The chemical problem at this site was a surface of mixed character. A helix and the neighboring strands offered acidic, basic and amide side chains, a few leucines and some exposed backbone, so a binder had to cover greasy patches without leaving polar groups buried and unpaired. The target was a DUF4440 domain-containing protein from Alphaproteobacteria, and the binder was a nanobody, numbered here sequentially along its chain.

Target sequence: MSNSAIQAALNTMQAHVEALNARDPQAIAKTLHFPHYRLSGTEVKVWETPDSYMDDFHRRAGDDWGHTEWGHLRPVQVSADKVHLDVEVKRFNTAGDPLVSFISLWAITQVDGIWAAKLRSSFAKDLS

Starting nanobody: QVQLQESGGGLVQPGGSLRLSCAASGSIFSINVMGWYRQTPGNQRELVATISIRGFPIYADSLKGRFTISRENAENTVYLQMNSLKPEDTAIYYCKYKGYDIYGDAVDYWGQGTQVTVSS

All structures and binding outcomes below were predicted from modeled interfaces, and none was measured. In the starting model, CDR1 and CDR2 met the target helix at L10, Q14, E18 and N21, while CDR3 ran along the target strand from W70 to R74. Each mutant was made from the baseline, meaning the best design up to that point, and compared with it. Mutations always refer to the nanobody.

The first mutant was I53N+K98L. I53 in CDR2 had no stable contact, and K98 in CDR3 hydrogen-bonded to the backbone of target W70. Predicted binding was greatly improved, and this became the baseline. N53 formed a hydrogen bond to target Q14, while L98 lay against target E69. Pairing amide with amide and replacing a lysine that is costly to bury could both have helped, but their shares were not separated.

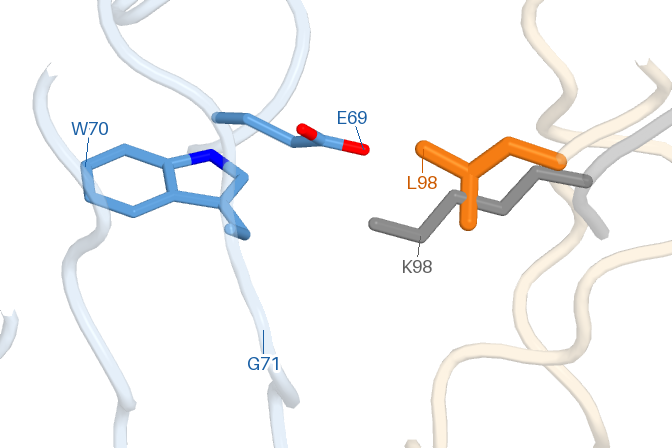
K98L beside target E69, W70 and G71, with the old side chain in gray, the new one in orange and target residues in blue. Throughout, dashed lines are the polar contacts of just the one model drawn; only those that persist from model to model count as bonds in the text.

F56L altered a CDR2 ring that rested on target E18. The predicted effect was strongly negative. Leucine still reached E18 and also touched target A22, which suggested that a broad, flat face mattered more here than hydrophobic contact alone.

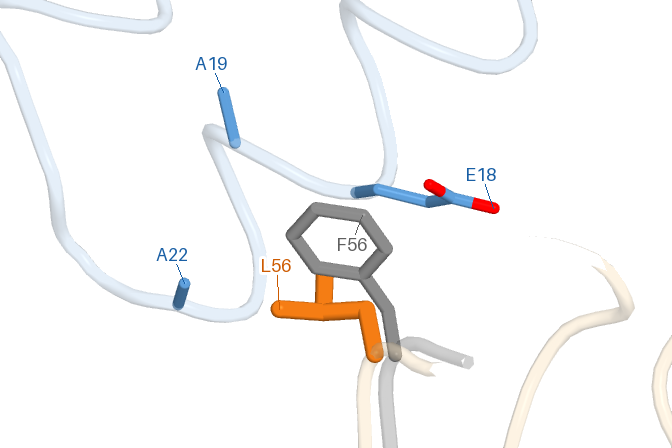
F56L with target E18, A19 and A22.

In CDR1, N32T replaced a residue that only grazed target Q14. Predicted binding was sharply reduced, and the complex could not be modeled with confidence. So light a contact did not explain the loss, though asparagine may have supported the loop's shape.

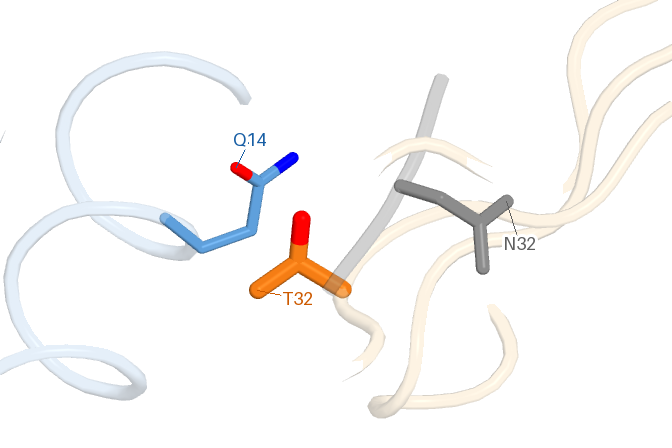
N32T near target Q14.

F29S+F56N+L98M combined a CDR1 position that had no lasting contact with the residues covering target E18 and E69. The predicted effect was large and negative. S29 remained unengaged, N56 hydrogen-bonded to E18, and M98 hardly reached E69. Binder S30 gained a hydrogen bond to target Q7, but binder I31, L47 and I58 lost their packing on target L10, G96 and N21, respectively. The added polar bonds apparently could not make up for the looser fit.

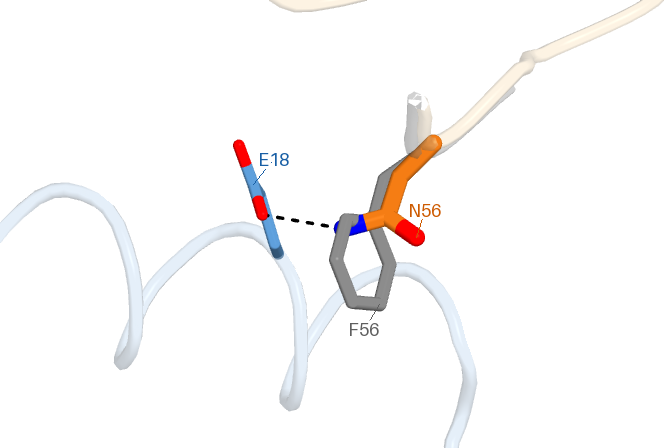
F56N next to target E18.

R54Q removed a CDR2 arginine that lay along target Q14, A15 and E18 and formed a salt bridge with E18. Predicted binding was much reduced, with no reliable placement of the nanobody. Shorter and neutral, glutamine probably could replace neither the charge pairing nor the reach along the helix.

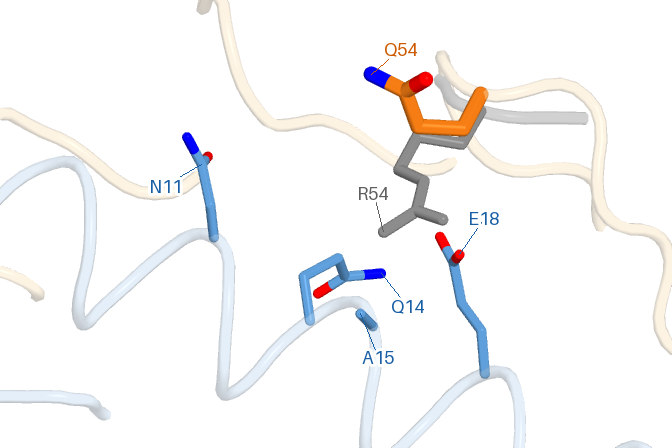
R54Q with target N11, Q14, A15 and E18.

I58N changed the CDR2 residue that sat against target N21 and H67. Here the predicted effect was negative. Asparagine only brushed those partners, and other contacts went too: binder L47 with target G96, binder L98 with target E69, and the backbone hydrogen bond from binder D61 to target T94. Isoleucine's nonpolar bulk may have seated this whole side of the interface, despite its polar neighbors.

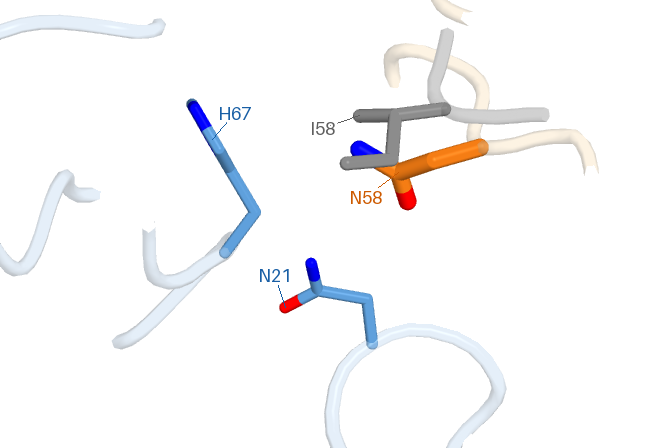
I58N beside target N21 and H67.

F56W+I58L+Y100W revisited the contacts with target E18, N21 and H67, and also changed CDR3 Y100, which packed against target W70 and L73 and hydrogen-bonded to the W70 backbone. Predicted binding was essentially unchanged, and the baseline was kept. W56 hydrogen-bonded to E18 and spread onto target A19 and A22. W100 preserved the packing but bonded to the backbone of target G71 instead, and L58 held only H67. Binder I31 picked up target N11, while the L47 contact and D61 backbone bond were lost. The larger rings seemed to fit, although gains and losses may have canceled.

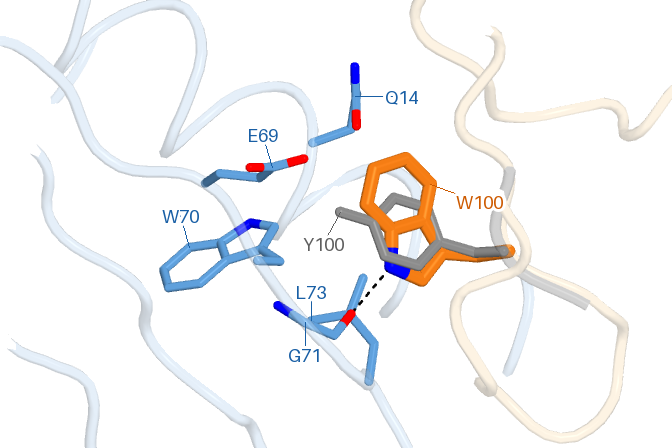
Y100W among target Q14, E69, W70, G71 and L73.

D108T changed a CDR3 residue with no persistent target contact. Predicted binding was improved, and the mutation was carried forward. Threonine made no such contact either, so direct interactions did not account for the gain. A change in loop conformation or the removal of a negative charge might have been responsible.

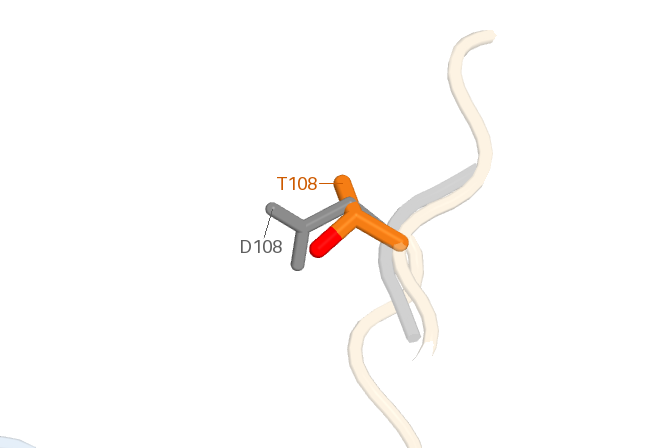
D108T, with no target residue close enough to be drawn.

Y100L+D105Q replaced the ring over target W70 and L73 together with the CDR3 aspartate that formed a salt bridge with target R74. The predicted effect was strongly negative. L100 retained only L73, and Q105 scarcely met R74. The grip on the strand was thus weakened in the model at both positions, and either change could have dominated.

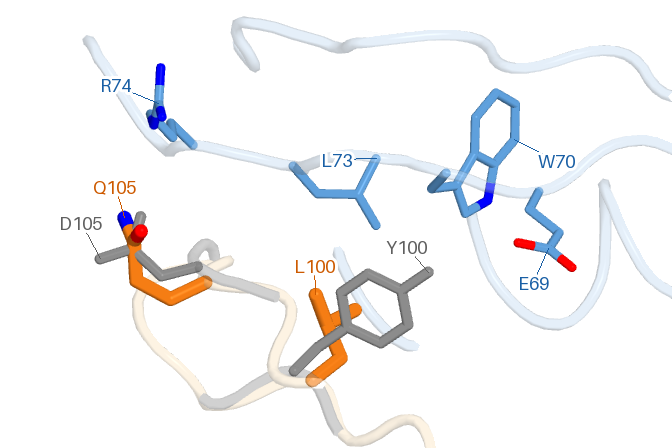
Y100L+D105Q with target E69, W70, L73 and R74.

N53Y+F56K+L98N replaced the hydrogen-bond partner of target Q14 and the residues packed against target E18 and E69. Predicted binding was greatly reduced, and no trustworthy arrangement emerged. Putting a lysine near the acidic E18 was evidently not enough in this combination, but the cause could not be assigned to one mutation.

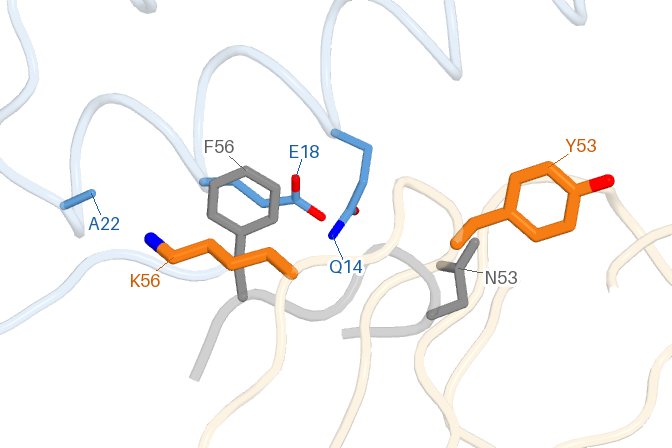
F56K+N53Y near target Q14, E18 and A22.

I31L+I102W involved CDR1 I31, which lay on target L10 and Q14, and CDR3 I102, which skimmed target N3, I6, Q7, L10 and P75. This pair had a large negative predicted effect. L31 kept the same partners, and W102 settled against N3 alone. The contacts gave no clear explanation, though altered branching or the bulky indole might have fitted poorly.

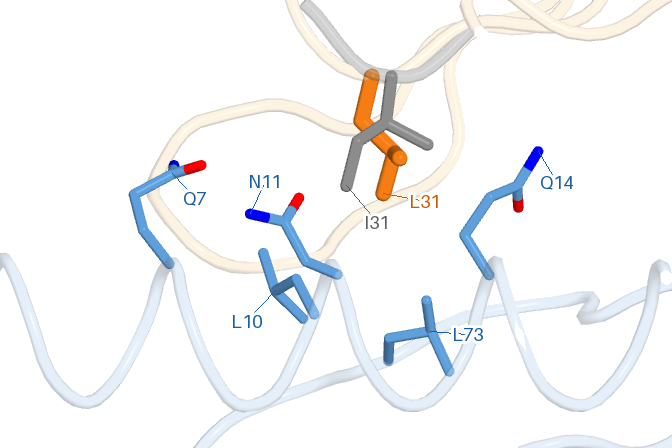
I31L with target Q7, L10, N11, Q14 and L73.

In S52Y+L98G, the residues replaced were a CDR2 serine that touched and hydrogen-bonded to target E18, and the leucine on target E69. Predicted binding was heavily reduced. Y52 lay across target Q14, V17 and E18 without the hydrogen bond, G98 lost hold of E69, and binder F56 gained target A22. More coverage of the helix apparently did not repay a lost polar bond and a missing side chain.

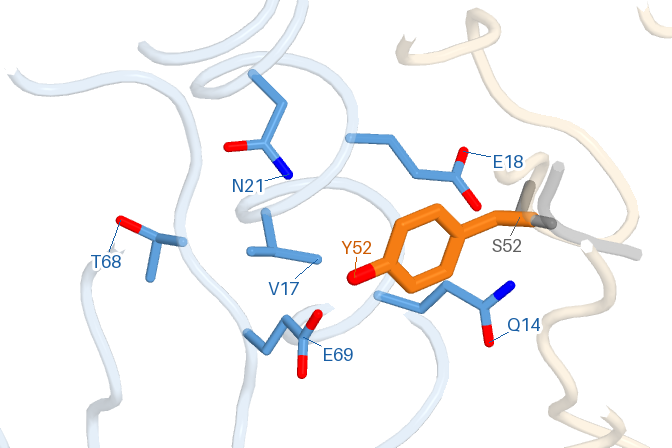
S52Y with target Q14, V17, E18, N21, T68 and E69.

F56R+I58L+Y100T changed the residues resting on target E18, on N21 and H67, and on W70 and L73. The predicted effect was severely negative, and the binding orientation was uncertain. I58L had appeared earlier in a mutant that held level, so suspicion fell more on the loss of both aromatic rings.

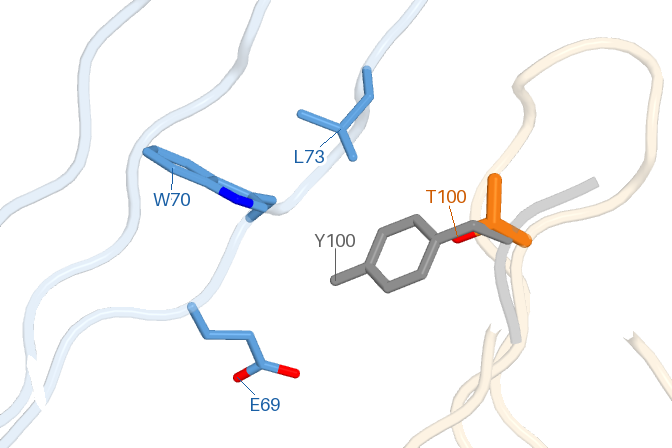
Y100T, laid onto the earlier design's pose, with target E69, W70 and L73.

F29S+I102R+G104W changed the unengaged F29, the lightly touching I102, and CDR3 G104, whose backbone hydrogen-bonded to that of target L73. Predicted binding was improved, and all three mutations entered the baseline. W104 kept the backbone bond and added packing against target L10 and L73, while S29 and R102 had no stable contacts. Binder A106 now touched target G71, and new backbone hydrogen bonds joined that pair and linked binder L47 to target A95. Binder D61 no longer packed on target T94. An indole bridging the leucines of helix and strand was the most plausible source of the gain, but it was not tested alone.

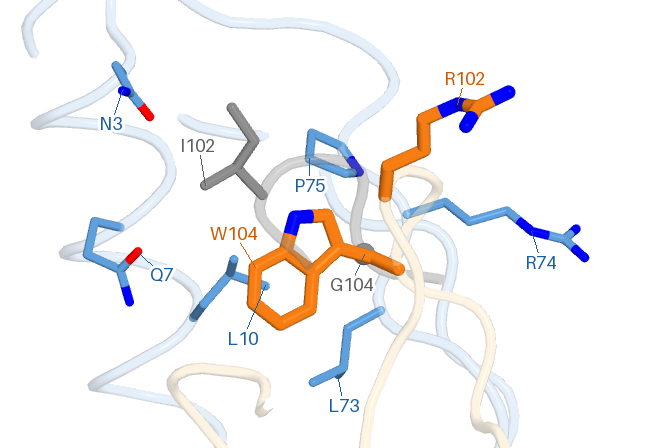
G104W+I102R with target N3, Q7, L10, L73, R74 and P75.

I31V shortened the side chain lying on target L10 and Q14. The predicted effect was strongly negative. Valine reached only Q14, and binder W104 lost its packing on target L73. A single methyl group appeared to help hold this hydrophobic cluster together.

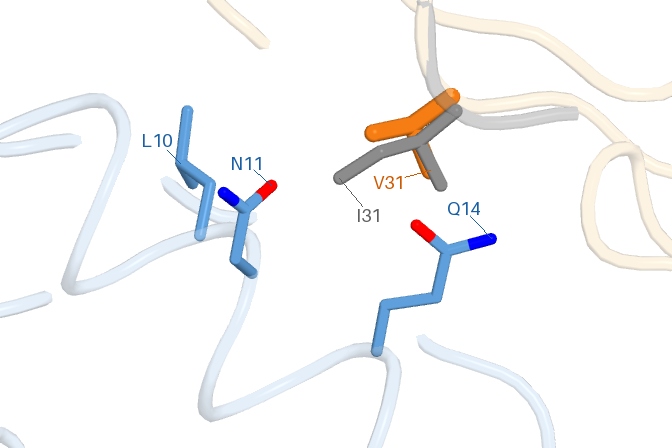
I31V beside target L10, N11 and Q14.

Y100F removed the hydroxyl from the residue that covered target W70 and L73 and bonded to the W70 backbone. Predicted binding stayed about level, so tyrosine was retained. F100 kept the packing without the hydrogen bond, implying that the ring supplied most of this position's value.

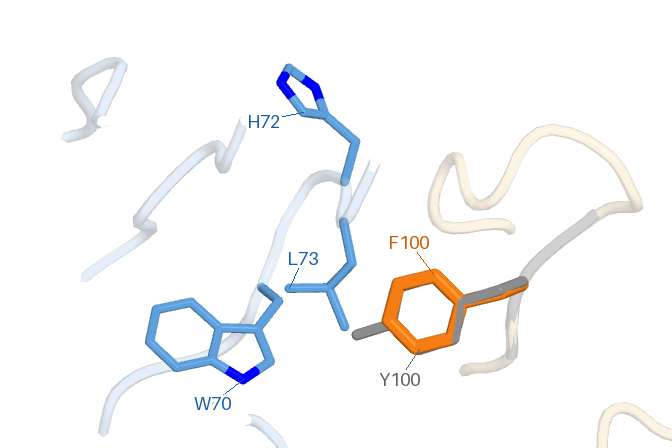
Y100F with target W70, H72 and L73.

I31T+Y103F changed the isoleucine on target L10 and Q14 and a CDR3 tyrosine in marginal contact with target R74. Predicted binding was much reduced. F103 still just grazed R74, while T31, like valine, lost L10. That resemblance pointed to position 31, although Y103F was not examined separately.

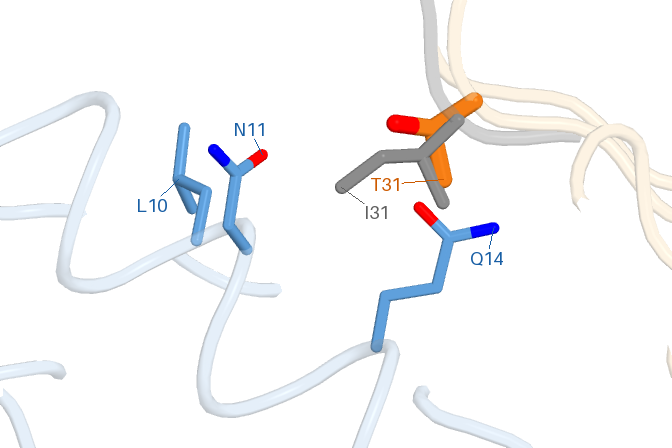
I31T near target L10, N11 and Q14.

The best design overall carried F29S+I53N+K98L+I102R+G104W+D108T. Its predicted binding was greatly improved over the start, and its interface, which included a salt bridge between binder K96 and target E69, was modeled with confidence.

Final nanobody: QVQLQESGGGLVQPGGSLRLSCAASGSISSINVMGWYRQTPGNQRELVATISNRGFPIYADSLKGRFTISRENAENTVYLQMNSLKPEDTAIYYCKYLGYDRYWDAVTYWGQGTQVTVSS

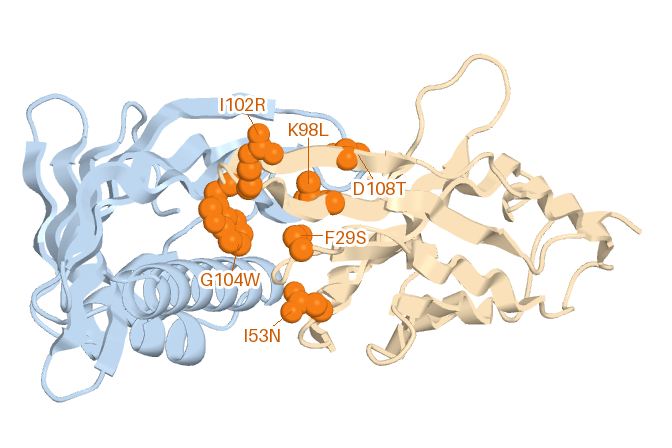
The whole final complex, with the target in pale blue, the binder in pale orange and side chains that differ from the start as orange spheres.

Along the target helix, the predictions favored isoleucine at binder position 31 to reach L10, and a ring of arginine at 54, an aromatic at 56 and serine at 52 around E18, although serine was never replaced alone. They also favored keeping asparagine at 32 and nonpolar bulk at 58, against target N21 and H67. On the strand side, the best models had an aromatic at 100, with the hydroxyl optional, and aspartate at 105 facing target R74. Asparagine at 53, leucine at 98 and tryptophan at 104 were supported only as parts of combinations, while threonine at 108 helped without a visible contact. The changes to avoid, according to these predictions, were shortening the side chain at 31, neutralizing 54, removing the rings at 56 or 100, and trading close packing for small polar groups simply because the target surface was polar.